Researcher: The target is Regulator of ribonuclease activity B domain-containing protein, from Pseudomonadota.

Target sequence: MISFNLKADEIKSDSDFPDDENGRVLLQMKERGDDLSKPRKIDFVVIFLNHSSAELFASHFKKLGYEVIINNSKTIDTHPWDVIIQKNMIPTHRDITVFEDELGEYAATMSGRTDGWGGFVQQK

Starting nanobody sequence: QVQLQESGGGLVQPGGSLRLSCAASGFGGRPSVMSWVRQAPGEGREWVSSIITRRGTIYYADSVKGRFTIARDNVKNTLYLLMDSLKSDDTAVYYCAKALFYSRDDDWYDYWGQGTQVTVSS

In silico complex, binder last:
């Protein structure tokens, strides 16, 4: 009988880098040499059908103290308005996913949805 | 799987113009960096220009500022480099490159195209 110790490394890997899109992105960052323990400004993208919804969404997060950018990027024909919420944070899987869920829940009230996140690499 | 394919290179006289295109496939629109990097014969790679997608921030190397324009068609997911006032020093293979995470370090690109030759010859 070989347990191989589904060992601290594997458990840690599952906890830090779950098998979902965010976990896979974070693992790729780490494998490229990013020091994920360092805080950085993360861009969270939320997309909308019309400009007025994007402005209302953006105004809400500006009042909460976030830096917010609105662009008409036309990245998706049905939702051409991007609202980028910038948050300074340590990019853990939990904190990214929780914030994306918060953004998505509010965006859904305005026919919007999240569309990914990004930020600058932080080297040791 | 990401693929980058450049086109639009060629032979041009000094003072001339060219437009390079880079077709990207295999990605969604997640925020990333797309760049043009060039390599002259016998030289190292030289960063030319970048755009941070979704945010829309654009950067140029001093050597091309005012002469080159980077642009992106977000619907087609195509990157362009409009090159005006070309000089012999611009002769190089031009590569499209993409970083999944924001960086301006030439060693940080995750994907590279095959390159397209630009030759400026009097």
């Amino acid at each position: 009988m070989i347990s191989f110790n589904l060992k601290a490394d594997e458990i840690k890997s599952d906890s830090d880098f779950p098998d979902d899109e965010n976990g896979r992105v974070l693992l790729q960052m780490k494998e490229r040499g990013d020091d994920l323990s360092k805080p950085r400004k993360i861009d969270f993208v939320v997309i909308f059908l019309n400009h007025s919804s994007a402005e209302l969404f953006a105004s809400h997060f500006k009042k909460l103290g976030y830096e917010v950018i609105i662009n008409n990027s036309k990245t998706i024909d049905t939702h051409p308005w991007d609202v980028i919420i910038q948050k300074n944070m340590i990019p853990t899987h939990r904190d990214i996913t929780v914030f994306e869920d918060e953004l998505g829940e509010y965006a859904a009230t305005m026919s919007g949805r999240t569309d990914g996140w990004g930020g600058f690499v932080q080297q040791k | 799987q990401v693929q980058l394919q450049e086109s639009g290179g060629g032979l041009v006289q000094p003072g001339g113009s060219l437009r390079l295109s880079c077709a990207a496939s295999g990605f969604g629109g997640r925020p990333s960096v797309m760049s043009w990097v060039r390599q002259a014969p016998g030289e190292g790679r030289e960063w030319v220009s970048s755009i941070i997608t979704r945010r829309g921030t654009i950067y140029y190397a001093d050597s091309v500022k005012g002469r080159f324009t980077i642009a992106r068609d977000n619907v087609k997911n195509t990157l362009y480099l409009l090159m005006d006032s070309l000089k012999s020093d611009d002769t190089a293979v031009y590569y499209c490159a993409k970083a999944l995470f924001y960086s301006r370090d030439d060693d940080w690109y995750d994907y590279w195209g095959q390159g397209t030759q630009v030759t400026v010859s009097s």

Modeller: All structures and binding outcomes discussed here are computed predictions rather than measurements.

Researcher: With the starting nanobody as the template, what does p.Tyr102Ile do?

Modeller: Binder Tyr102, in CDR3, hydrogen-bonds to target Asp43 and rests against it, Gly118, Gly119 and Phe120. Its backbone pairs with target Gly119 and Val121. With isoleucine, predicted affinity is much lower, and no reliable binding arrangement emerges. A branched aliphatic side chain probably cannot replace the flat ring and its hydroxyl.

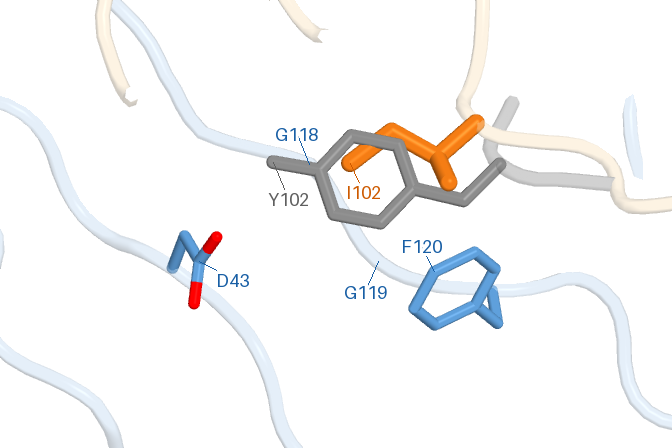
Binder p.Tyr102Ile beside target Asp43, Gly118, Gly119 and Phe120, with the old side chain gray, the new one orange and target residues blue. In every panel, a dashed line is a polar contact in that particular model; the text goes by what most predictions agree on, which may be fewer bonds.

Researcher: What about p.Arg30Phe + p.Gly56Ser?

Modeller: Binder Arg30, in CDR1, lies against target Val25, while Gly56, in CDR2, grazes target Asn71. The pair is a large predicted loss, and the mutant cannot be placed with confidence. A rigid ring or a less flexible CDR2 backbone might fit poorly, but their effects cannot be separated.

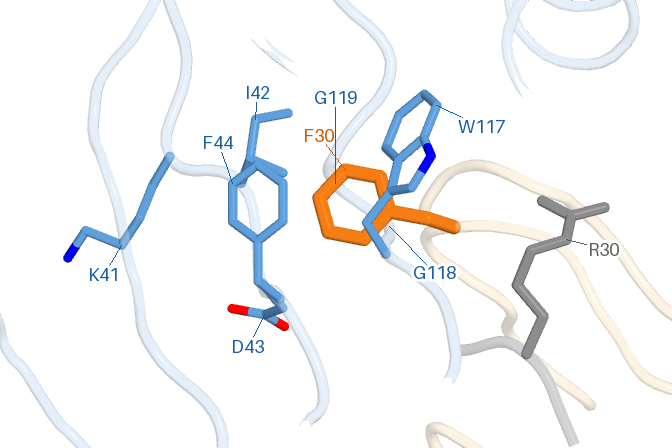
Binder p.Arg30Phe overlaid on the template's pose, near target Asp43, Phe44 and Trp117.

Researcher: How does p.Tyr102Arg fare?

Modeller: It replaces the binder ring that meets target Asp43 and the Gly118 to Phe120 stretch. This mutant is far less likely to bind, by the model, and has no dependable pose. Arginine could in principle pair with aspartate, so the site seems to need tyrosine's shape more than an opposite charge.

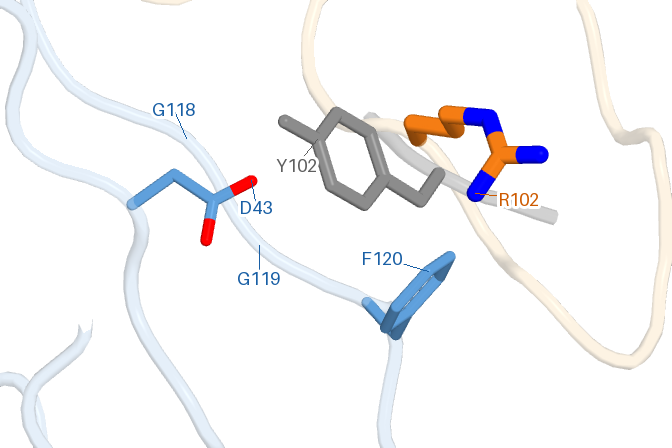
Binder p.Tyr102Arg with target Asp43, Gly118, Gly119 and Phe120.

Researcher: And p.Pro31Arg + p.Trp108Gln?

Modeller: Binder Pro31, in CDR1, sits against target Val45, Gly116 and Trp117. Trp108, in CDR3, covers target Arg32, Gly33 and Val121. The combination is predicted to be strongly deleterious, leaving the new contacts uncertain. Both mutations trade a ring for a flexible polar chain, which may cost close packing at either site.

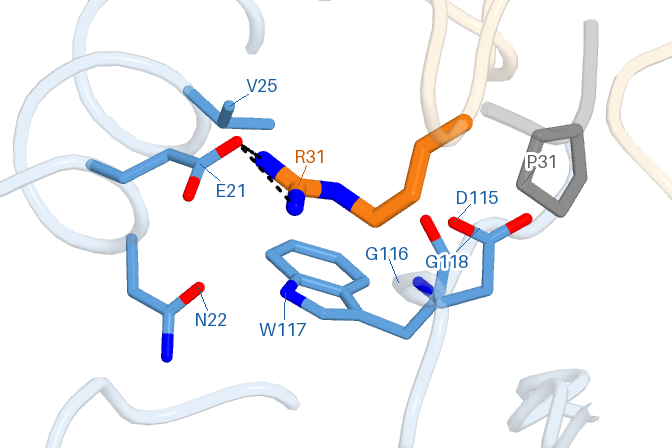
Binder p.Pro31Arg near target Val25, Asp115, Gly116 and Trp117.

Researcher: What happens with p.Pro31Leu + p.Arg54Leu?

Modeller: Both binder residues touch target Val45. Arg54, in CDR2, also forms salt bridges with target Asp82 and Asp115, a hydrogen bond to Thr75 and a backbone hydrogen bond to Asn71. Predicted affinity is far lower, with no trustworthy complex. Leucine cannot form salt bridges, a plausible cause, although losing the proline may also contribute.

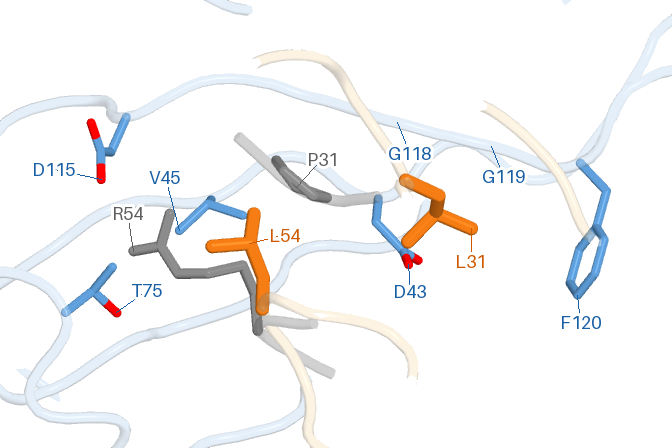
Binder p.Pro31Leu + p.Arg54Leu overlaid on the template's pose, near target Val45, Thr75 and Asp115.

Researcher: How does p.Arg55Pro + p.Trp108Glu compare?

Modeller: Binder Arg55, in CDR2, makes a salt bridge with target Asp43 and a backbone hydrogen bond to Asn71. Binder Trp108 leans on target Arg32, Gly33 and Val121. The result is a large predicted loss without a settled pose. Proline lacks a backbone hydrogen-bond donor and glutamate lacks tryptophan's broad face, so either could be responsible.

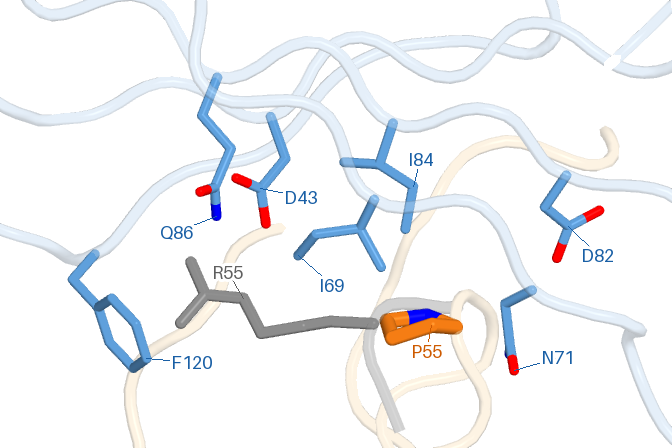
Binder p.Arg55Pro near target Asp43, Ile69, Asn71 and Ile84.

Researcher: What of p.Arg54Gln + p.Asp110Glu?

Modeller: Binder Arg54 pairs with target Asp82 and Asp115, and Asp110, in CDR3, pairs with target Arg32. By the model, this mutant is much less likely to bind, and its placement is unclear. Glutamine is polar but uncharged, which probably suits the acidic patch poorly. Glutamate keeps the charge at binder position 110, though its extra length could matter too.

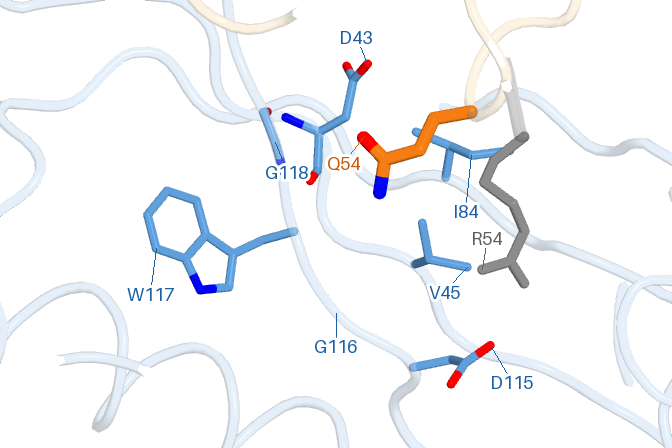
Binder p.Arg54Gln overlaid on the template's pose, near target Val45, Ile84 and Asp115.

Researcher: What does p.Pro31Asn do by itself?

Modeller: The binder's proline nestles against target Val45, Gly116 and Trp117. Asparagine is predicted to be strongly deleterious and gives no credible pose. Since the mutants with arginine or leucine here also lose, proline's compact ring and its restraint on the loop may both be needed.

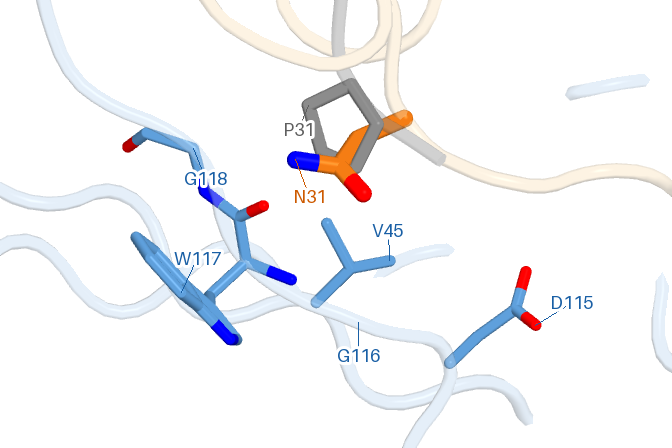
Binder p.Pro31Asn beside target Val45, Gly116 and Trp117.

Researcher: And p.Ile52Arg?

Modeller: Binder Ile52, in CDR2, makes a hydrophobic contact with target Phe120. Predicted affinity is much lower with arginine, whose contacts cannot be assigned reliably. A long, charged side chain is probably hard to accommodate where a compact nonpolar one meets the ring.

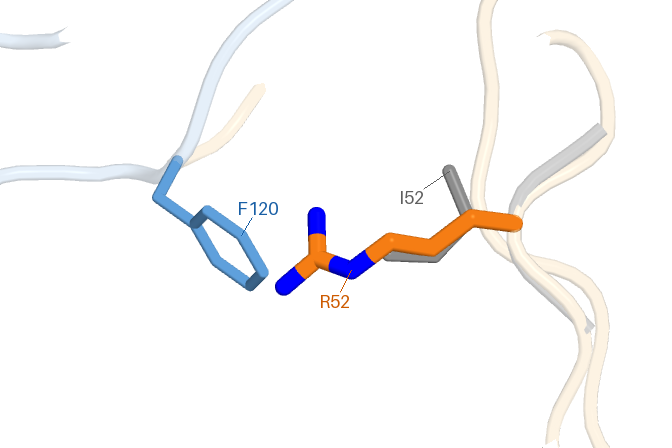
Binder p.Ile52Arg overlaid on the template's pose, beside target Phe120.

Researcher: What comes of p.Tyr59Met + p.Arg104Met?

Modeller: Binder Tyr59, in CDR2, has no consistent contact with the target, and Arg104, in CDR3, only brushes target Phe120. Predicted affinity is higher, so this mutant becomes the template. Neither methionine holds a steady contact, although binder Pro31 now reaches target Gly118. The benefit may be indirect, and this pair alone cannot show which mutation supplies it.

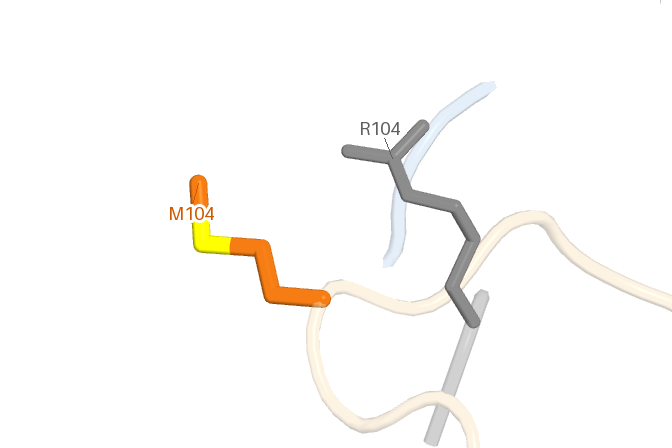
Binder p.Arg104Met, with the previous binder overlaid on the new pose and no target residue close enough to draw.

Researcher: On that template, what does the reversal p.Met104Arg do?

Modeller: Binder Met104 has no regular partner on the target, yet restoring arginine is a large predicted loss. The arginine skims target Phe120. Binder Arg54 gains a salt bridge to target Asp77 but loses contacts with Asn71 and Thr75, and binder framework residue Asn74 loses its hydrogen bond to target Ser73. Arginine here appears to shift the wider interface, which supports a real contribution from Met104. The methionine stays.

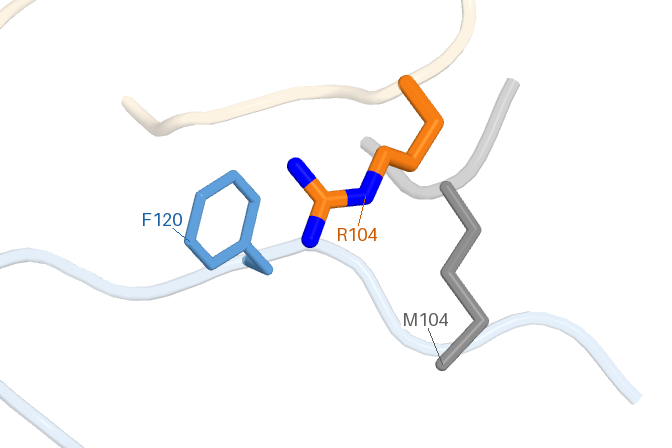
Binder p.Met104Arg beside target Phe120.

Researcher: How about p.Arg30Leu?

Modeller: In this template, binder Arg30 touches target Val25 and hydrogen-bonds to the backbone of Trp117. The mutant is far less likely to bind, by the model. Leucine makes only glancing contact with target Val25, Gly116 and Trp117. Like phenylalanine earlier, it has no side-chain donor, suggesting that arginine's reach and hydrogen bonding matter here.

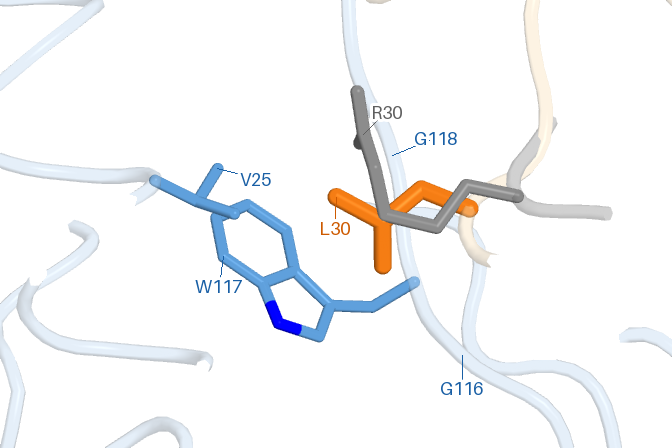
Binder p.Arg30Leu with target Val25, Gly116, Trp117 and Gly118.

Researcher: What is predicted for p.Tyr102Phe + p.Trp108Glu?

Modeller: Binder Tyr102 hydrogen-bonds to target Asp43 and lies along Gly119 and Phe120, while binder Trp108 rests on target Arg32. Predicted affinity is far lower, and no convincing complex forms. Phenylalanine keeps the ring but drops the hydroxyl, and glutamate gives up a large packing surface. Either might explain the loss, so this does not establish that the hydroxyl is essential.

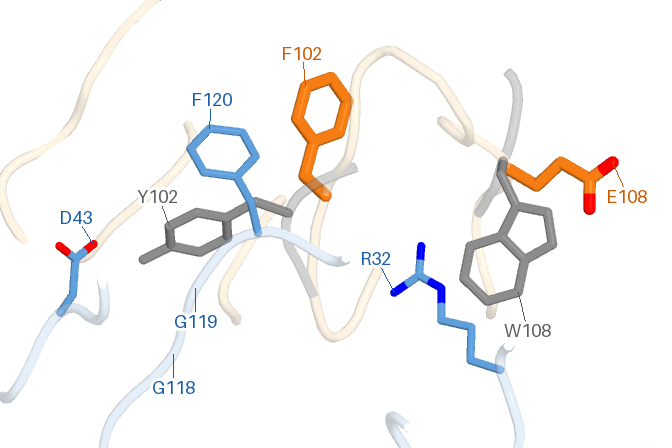
Binder p.Tyr102Phe + p.Trp108Glu overlaid on the template's pose, near target Arg32, Asp43 and Phe120.

Researcher: And for p.Arg54Glu + p.Ala99Ser?

Modeller: Binder Arg54 bridges target Asp82 and Asp115, and Ala99, in CDR3, lightly touches target Arg32. Together the mutations are predicted to be strongly deleterious, with the pose unresolved. The aspartates would probably repel glutamate. Every mutant that removes this positive charge loses, though each carries a second mutation.

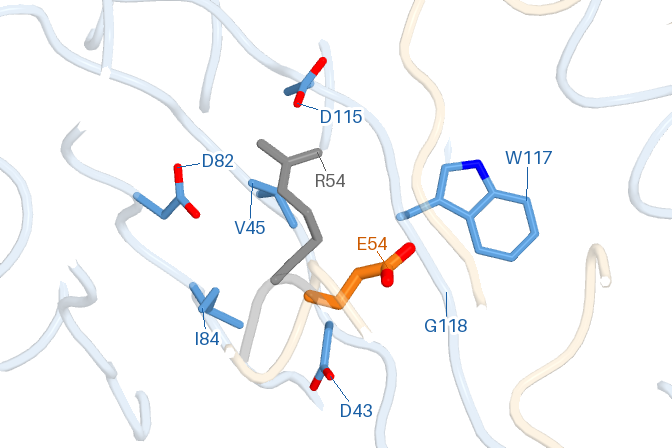
Binder p.Arg54Glu near target Asp43, Val45, Asp82 and Asp115.

Researcher: What does p.Arg55Lys change?

Modeller: It swaps the binder arginine paired with target Asp43 for another basic residue. The outcome is a large predicted loss. Lysine keeps the salt bridge, touches target Ile84 and makes a backbone hydrogen bond to Asn71, so its own contacts do not explain this. Elsewhere, binder Pro31 and Arg54 lose their packing against target Gly118 and Thr75 respectively, which may contribute.

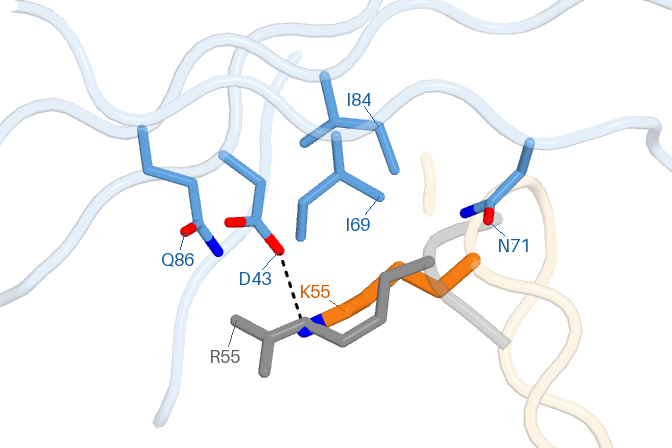
Binder p.Arg55Lys among target Asp43, Ile69, Asn71, Ile84 and Gln86.

Researcher: How does p.Asp106Ile fare?

Modeller: Binder Asp106, in CDR3, makes no lasting contact with the target. The mutation is predicted to be beneficial and joins the template. Isoleucine finds no steady partner either, and binder Pro31 loses its contact with target Gly118. The contacts offer no explanation, though altered loop shape or charge is possible.

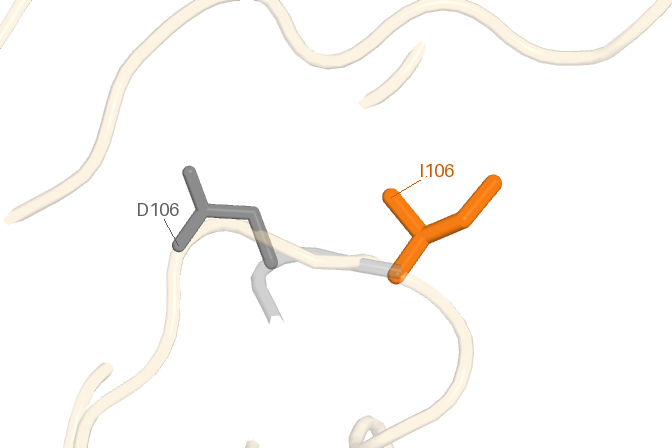
Binder p.Asp106Ile, with the previous binder overlaid on the new pose and no target residue near enough to draw.

Researcher: What about p.Arg55Val?

Modeller: Binder Arg55 now lies against target Asp43 and Ile69, keeping its salt bridge to the former. Valine brings a predicted gain and is carried forward. It sits against target Asp43 and makes a backbone hydrogen bond to Asn71, while binder Met59 now meets target Phe120. Some contacts go: binder Arg54 with target Val45, binder Phe101 with target Val121, and the backbone bond between binder Tyr102 and target Gly119. Given the lysine result, a compact fit may matter more here than charge, and valine keeps the backbone donor that proline lacks.

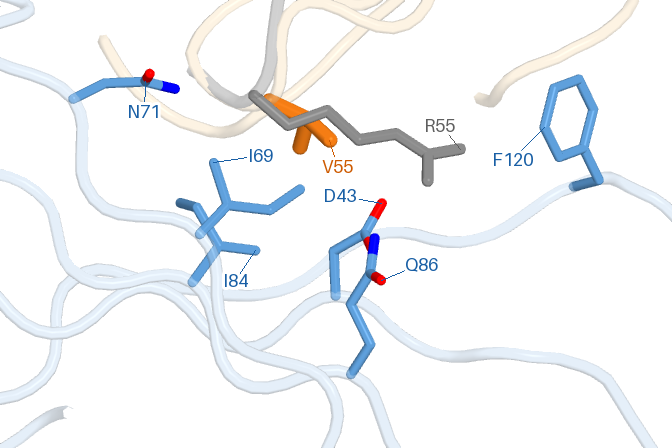
Binder p.Arg55Val near target Asp43, Ile69, Asn71 and Phe120.

Researcher: Which design ranks highest overall?

Modeller: The one carrying p.Arg55Val + p.Tyr59Met + p.Arg104Met + p.Asp106Ile. Its predicted affinity is much higher than the starting nanobody's, and its interface is modelled with confidence.

Its sequence: QVQLQESGGGLVQPGGSLRLSCAASGFGGRPSVMSWVRQAPGEGREWVSSIITRVGTIMYADSVKGRFTIARDNVKNTLYLLMDSLKSDDTAVYYCAKALFYSMDIDWYDYWGQGTQVTVSS

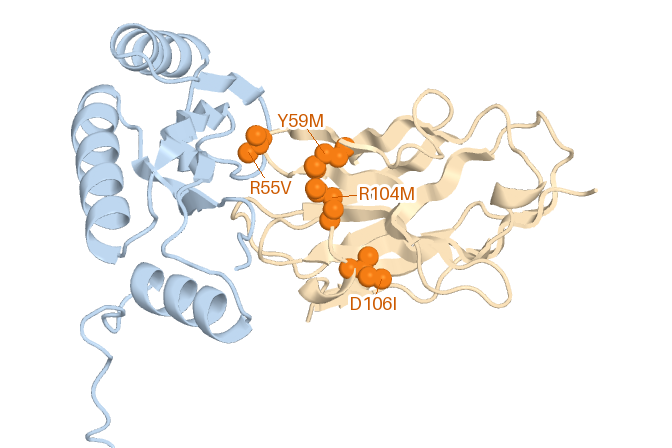
The whole final complex, with the target pale blue, the binder pale orange and the side chains that differ from the start as orange spheres.

Researcher: What does this target want from a binder?

Modeller: The predictions favor tyrosine at binder position 102, laying its ring along target Gly118 to Phe120 and hydrogen-bonding to Asp43. Single mutations also support binder Pro31 against target Val45 and Trp117, nonpolar binder Ile52 against target Phe120, and binder Arg30 reaching the backbone of target Trp117.

They also favor a positive residue at binder position 54, facing target Asp82 and Asp115, and a broad aromatic at binder position 108, against target Arg32, though both rest on double mutants. Binder Phe101 on the target helix bearing Val25, Gln28 and Met29, binder Asp110 paired with target Arg32, and binder Asn74 bonded to target Ser73 add to the modelled interface, but none is varied alone.

Elsewhere on the binder, the predictions prefer uncharged, hydrophobic side chains: valine at 55, methionine at 104 and isoleucine at 106, with the separate value of Met59 unproven. They disfavor arginine at binder positions 52, 102 and 104, lysine at 55, leucine at 30 and every tested replacement of Pro31. Keeping a charge, or offering one opposite to the target's, is not enough by itself to preserve predicted binding.